# Shaping a nanobody against a sugar kinase

Our target was 3-deoxy-D-manno-octulosonic acid kinase from Alteromonadaceae: MALIEQKISAQQNLFATAEFIGQVTPGWFDVNFWQQQQAITGQAKGRGAAIFIQHQQHQWVLRHYRRGGLVGKFIRDAFWFTGQNRTRVARELNLLAQMREWHLPCPSPVAGRVIQSGLLYRNDILIERIADATDVHDILCKRALTDDQWQSIGRTIRRFHDKQVYHHDLNIHNILLDASDEVWLIDFDKCDIRIGERWKQDNLARLHRSLQKELGKKLGYHFSQSDWLALISGYQP

Our starting binder was a nanobody of 114 residues: QVQLVESGGGLVQAEGSLRLSCLVSGDIFSFLYLGWYRQAPGKQREFVARIRSDGFISYADSVRGRFTISKDNSKKTLYLQMGSLQPEDTAVYYCRLTSSRAYWGQGTQVTVSS

In silico complex, binder last:
């Protein structure tokens, strides 16, 4: 699965999969375009940049890349341009395409846009929405998972790690369960293929800390150490 | 465009058996998950069984030990062998294949008489 470029102007470049390259337009990355067509079906919680779109038979997520941290307080969404293939959107789309070729449970890539302004760029991504899926954090606010479900999460993380996929921010909000109890990982911004083994334990430790943090904040959060042991048993069968 | 056609449903007495088939008009190798779901009258659609692309199989608790899911890649067909059928297994059975999106068949009726 290869991403195909379409140059719109000196300052605007589009990327898409072969399926969508003949259809993609700059308007696909404009929230108002989709609002005027009454195609917006929802919005992601927390960071309010991601919107859910119904286009024909497709369900998509549109997300605008934003800067975090101290730099984000001054420059919210612009990044140094060092080449089309080094943009955040190009890197995320290419990683998603590779992971889908490996049959990993992640979103399918759709399209992306890069807009250059001087030495800076802004970018947007369009990906397939995971149908009928809920993040595990939201589930744990309401009920426990079974040992089998925790083991499935562990096995799924192991599948990504066996392909050397480094997840920049592996936490409980980036793990989904669908209506069929299939596990999906999301949010592959700043992720890459990374050699070595040590970072794999750091990914697991970050996930463990995110669960413990939520347990400490929320009365009735359905997480225990036996649940963590079940996850680890799925990761290291 | 991918199309899924279920067959093999029908009326069967309790403790009987049926084998459902789902013929895939596309490349079956491109899917992450291949599975069966069912919907009884007045109820929500529920999971029955699934095969992951690497061969891992899962069953709903209500059918474990009685149903067997399998596939034949050369025939582009997903199967559900149903044994020890009970009246509560009466439902429309759907095959579902998932890749970048989910595809559903039209369903096949299974009716188990007491």

The site on the target took in helix residues such as R100, R155 and R159, strand residues such as E128, E182 and W184, and loops carrying H103, P105 and S180. I'll number each chain sequentially, without an antibody scheme. Every structure and outcome here was computed, and none was checked at the bench. Each round made one substitution in the best design so far, the baseline.

## The binder's CDR3 and CDR2

Round one was S99→Q, in CDR3. It seemed from the prediction that this variant bound the target less strongly than the baseline. Neither design could be placed reliably on the target, so there were no contacts to explain why. S99 stayed.

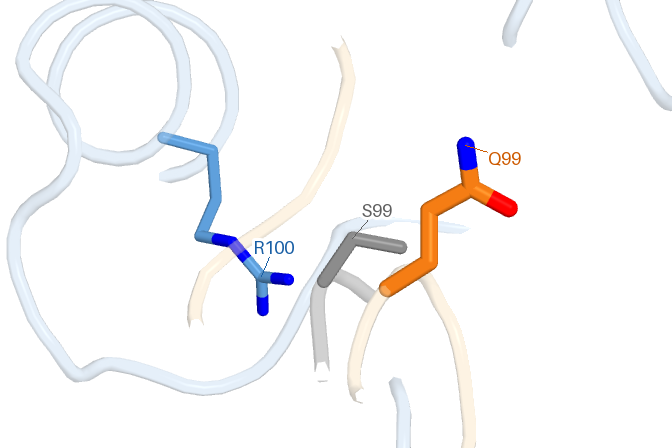
Binder S99→Q near target R100, with the old side chain gray, the new one orange and the target blue. Each close-up shows one of several predicted models, with close polar atoms joined by dashes; the discussion ignores those that don't recur across predictions.

For S53→G, in CDR2, predicted binding was far higher. The binder now had a credible position on the target, though G53 only grazed target H103. Glycine may have let the loop adopt a shape that serine discouraged. G53 went into the baseline.

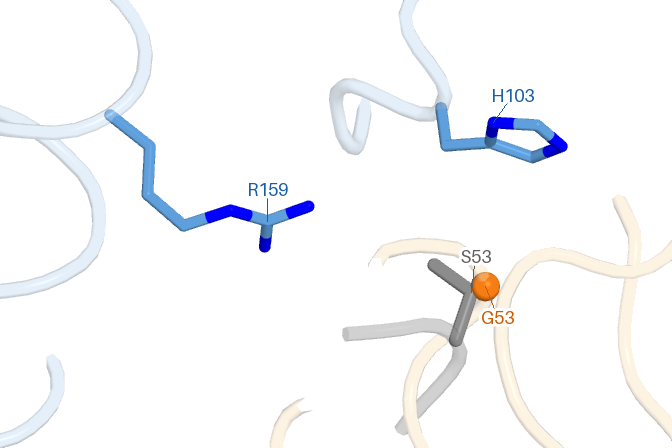
Binder S53→G with target H103 and R159.

After S100→G, in CDR3, the binder was predicted to hold on about as tightly as the baseline did. The serine had hydrogen-bonded to target R100 and S108 and rested against target E128. Glycine kept only the backbone-to-backbone bond with target A131. New contacts may have compensated: binder F29 with target E19, binder D54 with target H103, and the backbone of binder R101 with target E128. S100 was retained.

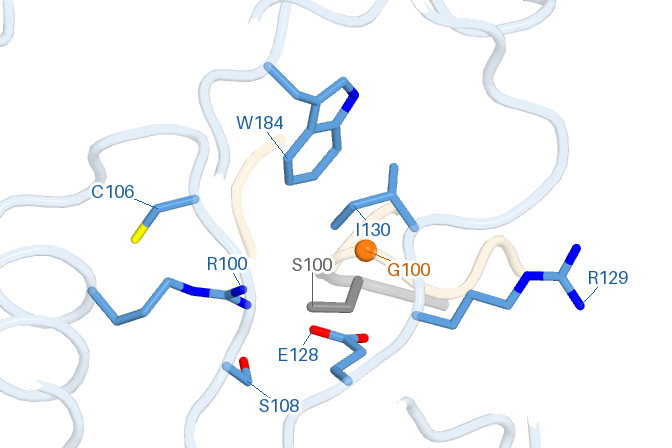
Binder S100→G among target R100, S108 and E128.

## The binder's CDR1 and CDR3

Within CDR1, the Y33→F substitution sharply decreased the binder's predicted affinity. Tyrosine had lain against target E182 and W184, whereas the phenylalanine variant could not be docked with confidence. Only a hydroxyl separates the two, which suggested that the ring needed its polar tip. Y33 stayed.

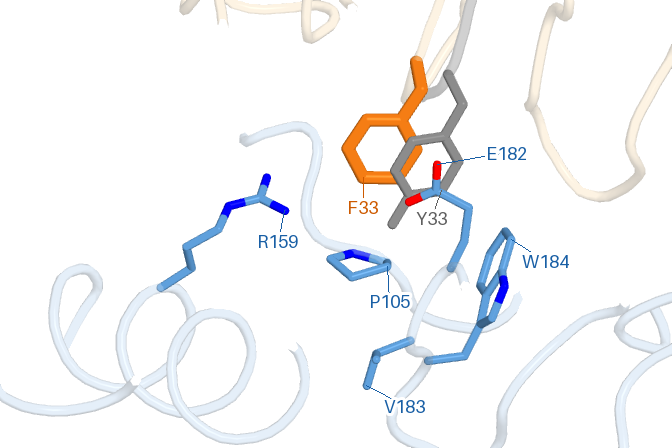
Binder Y33→F beside target P105, E182, V183 and W184.

Next came R101→K, in CDR3, and the modelled variant seemed to bind less strongly than the baseline. Arginine had only brushed target Q57, E128 and A131. Lysine made a hydrogen bond to the backbone of target Q57, while binder S100 lost its bonds to target R100 and the backbone of target S108. It would be tempting to blame those losses, but S100→G had shed the same bonds at no net cost, so the contacts left the cause open. The arginine was kept.

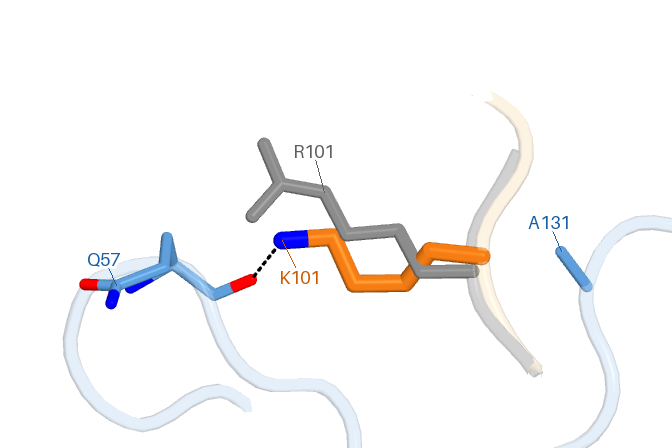
Binder R101→K with target Q57 and A131.

For Y33→I, back in CDR1, computed binding was far lower. Where tyrosine had met target E182 and W184, isoleucine left no dependable picture of the complex. A branched hydrocarbon apparently could not stand in for a ring with a hydroxyl, and the baseline stood.

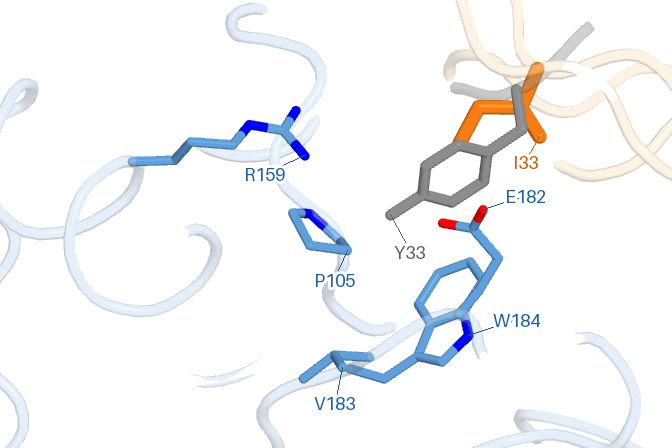
Binder Y33→I beside target P105, E182, V183 and W184.

After F31→N, also in CDR1, the binder was expected to hold on far more loosely than the baseline did. F31 had made only glancing contact with target H103, yet with asparagine the binder's placement became uncertain. So light a contact hardly explained that; perhaps the ring supported the loop itself. F31 remained.

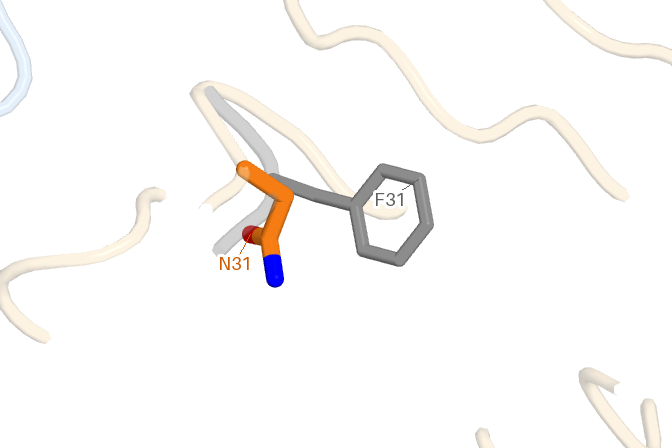
Binder F31→N, with no target residue near enough to draw.

One position along, L32→V greatly decreased the binder's modelled affinity. Leucine had nestled against target R100, H103 and W184, and the valine variant had no reliable binding arrangement. Valine is shorter and branches right beside the backbone, so it may have failed to reach across that patch. Leucine stayed.

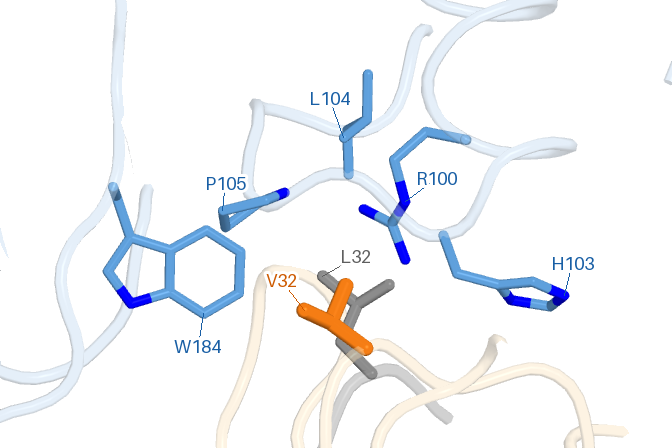
Binder L32→V among target R100, H103 and W184.

In CDR3, the S100→D variant seemed, by prediction, to bind far less strongly than the baseline, and was dropped. Serine had bonded to target R100, S108 and A131 while touching target E128; with aspartate, no contacts could be trusted. Since glycine had been tolerated, the likelier trouble was what aspartate added: more bulk, and a negative charge beside that glutamate.

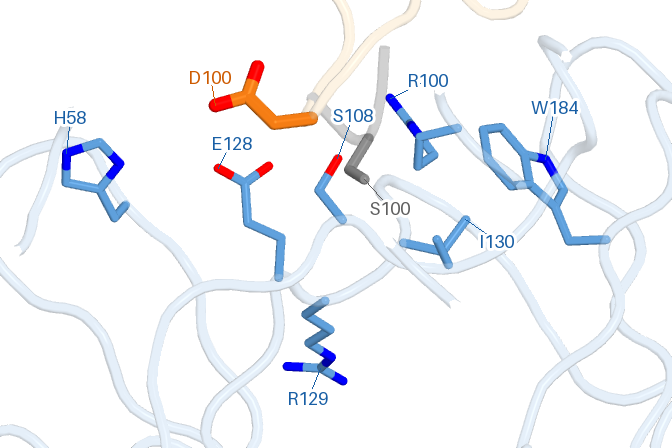
Binder S100→D, laid onto the earlier design's pose, near target R100, S108 and E128.

For T98→L, in the same loop, predicted binding was much lower. Threonine had sat against target W184, and the leucine variant could not be positioned with any certainty. Leucine often suits a tryptophan neighbor, but here it may have been too large, or lacked a useful hydroxyl near target D178 and E182. T98 was kept.

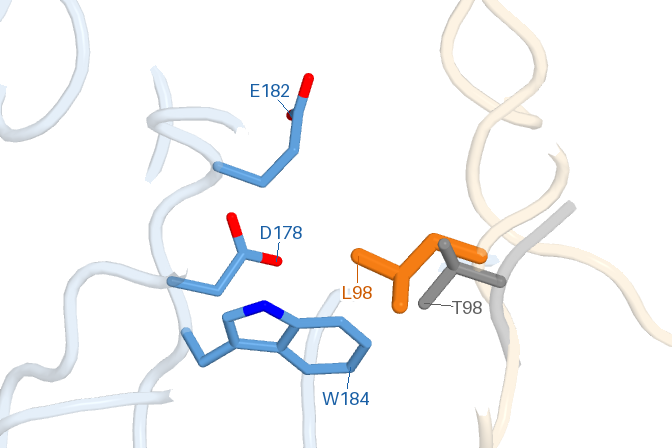
Binder T98→L with target D178, E182 and W184.

## Around target R159 and H103

After D54→R, in CDR2, the modelled binder held on far more loosely than the baseline did. Aspartate had formed a salt bridge with target R159, and the arginine variant found no convincing fit. Reversing the charge presumably turned attraction into repulsion. D54 stayed.

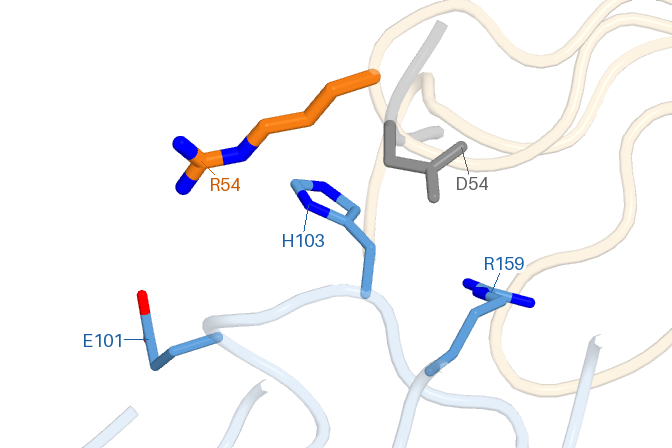
Binder D54→R, laid onto the earlier design's pose, near target E101, H103 and R159.

Within CDR1, the F31→S substitution steeply decreased predicted affinity and was set aside. As with asparagine, giving up a ring that scarcely reached target H103 left the whole complex in doubt. Both smaller polar residues had now fared alike, which strengthened the inference that F31 helped shape the binder.

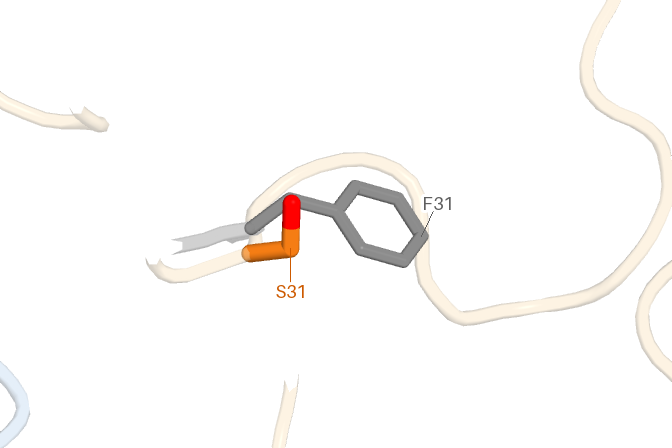
Binder F31→S, with no target residue near enough to draw.

Then came R52→E, in CDR2. It seemed from the prediction that this variant bound far more strongly than the baseline. Binder R52 had pressed against target R159, positive against positive. Glutamate kept that contact and formed salt bridges with target R155 and R159, so repulsion probably gave way to attraction.

The change also spread across the interface. Binder Y33 gained contact with target P105 and a hydrogen bond to the backbone of target V183, and framework Y37 of the binder bonded to the backbone of target S180. Meanwhile, binder L32 lost its packing against target R100, and binder R50 lost its packing and salt bridge with target E182. E52 joined G53 in the baseline.

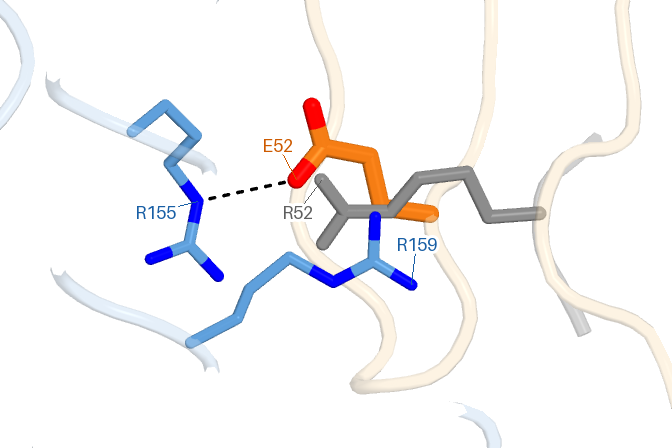
Binder R52→E with target R155 and R159.

## Along the binder's CDR1

For F29→S, predicted binding was higher. Phenylalanine had only skimmed target H103, whereas S29 hydrogen-bonded to it through its own backbone. Binder L32, Y33 and S100 picked up contacts with target R100, W184 and R100, respectively. In exchange, binder Y37 lost hydrogen bonds to target S180 and E182, and binder R50 lost its bond to the backbone of target D181. Because the bond at S29 used the backbone, the smaller side chain may simply have let the loop settle differently. S29 was carried forward.

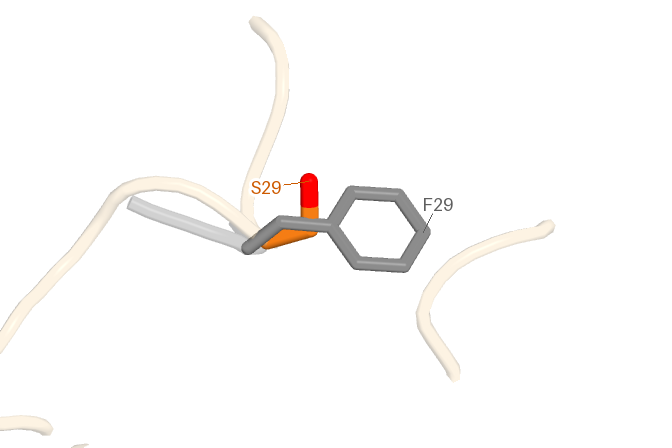
Binder F29→S, with the old binder laid onto the new pose and no target residue near enough to draw.

After L32→Y, the binder was predicted to hold on far more loosely than the baseline did. Tyrosine kept leucine's contacts with target R100, H103 and W184 and reached target L104 and P105 as well. It also hydrogen-bonded to target R100 and to the target backbone at M99, R100 and L104. Those richer contacts did not explain the outcome. Crowding, or the cost of burying a hydroxyl, may have outweighed them. L32 stayed.

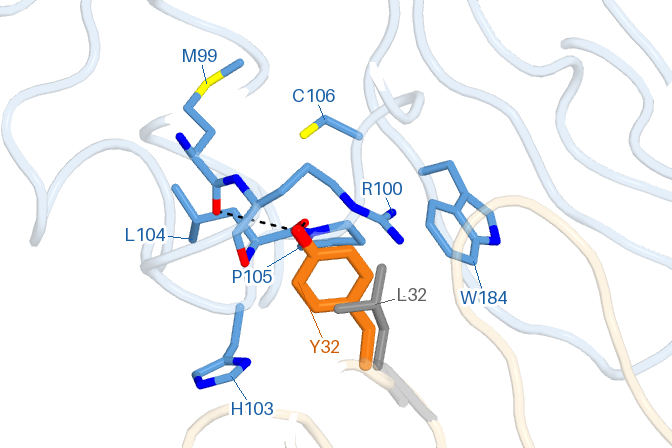
Binder L32→Y among target M99, R100, H103, L104, P105 and W184.

Next door, Y33→L greatly decreased the binder's computed affinity. By now tyrosine lay against target P105, E182 and W184 and bonded to the backbone of target V183. Leucine, which offered neither a flat ring nor a hydroxyl, gave no trustworthy complex and was not kept. Together with phenylalanine and isoleucine, it suggested that hydrophobicity alone was insufficient here.

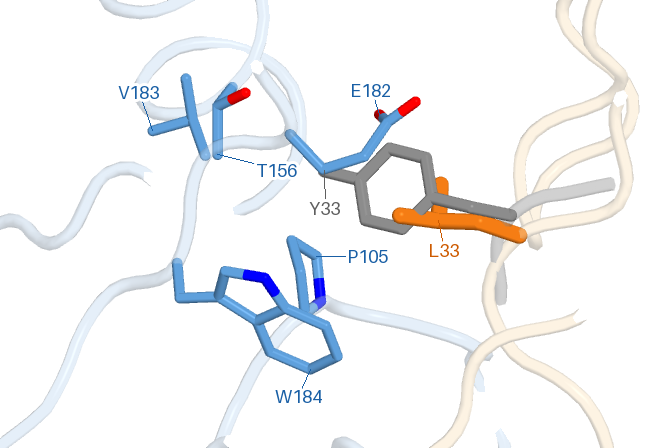
Binder Y33→L beside target P105, E182, V183 and W184.

## The whole interface

The best design combined F29→S, R52→E and S53→G. It had a confidently modelled interface and was predicted to bind far more strongly than the start.

Its sequence was: QVQLVESGGGLVQAEGSLRLSCLVSGDISSFLYLGWYRQAPGKQREFVARIEGDGFISYADSVRGRFTISKDNSKKTLYLQMGSLQPEDTAVYYCRLTSSRAYWGQGTQVTVSS

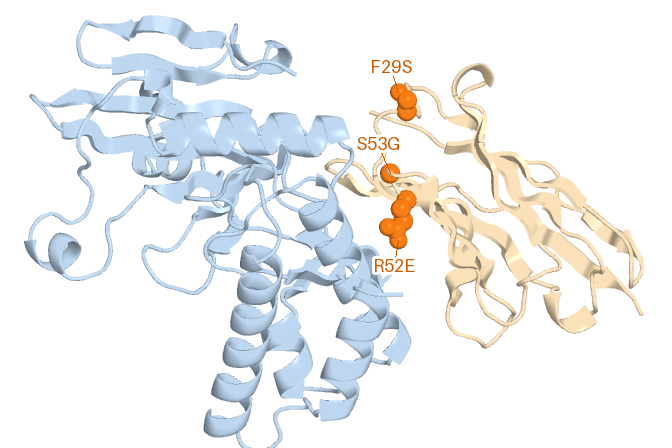
The final complex, with the target pale blue, the binder pale orange and the side chains changed by F29→S, R52→E and S53→G as orange spheres.

So what did this target want from a binder? In CDR2, the predictions favored acidic side chains facing the target's arginines: E52 paired with target R155 and R159, and D54 with target R159. Arginine was disfavored at either binder position. Between them, glycine was preferred to serine, while binder F56, never varied, rested against target R155.

In CDR1, they favored a small residue at 29, phenylalanine at 31 despite its scant contact, leucine at 32 against target R100, H103 and W184, and tyrosine at 33 against the target strand from E182 to W184. They argued against small polar residues at 31, a shorter or much bulkier side chain at 32, and purely hydrophobic replacements at 33.

In CDR3, they favored threonine at 98 beside target E182 and W184, a small uncharged residue at 100 beside target E128, and arginine over lysine at 101. Leucine at 98 and aspartate at 100 were choices to avoid, as was glutamine at 99, on less certain structural grounds. Binder R96, also never varied, formed salt bridges with target D178 and E182, and binder Y37 and R50 met target S180. Overall, the predictions favored matched charges and side chains of fitting size over simply adding contacts.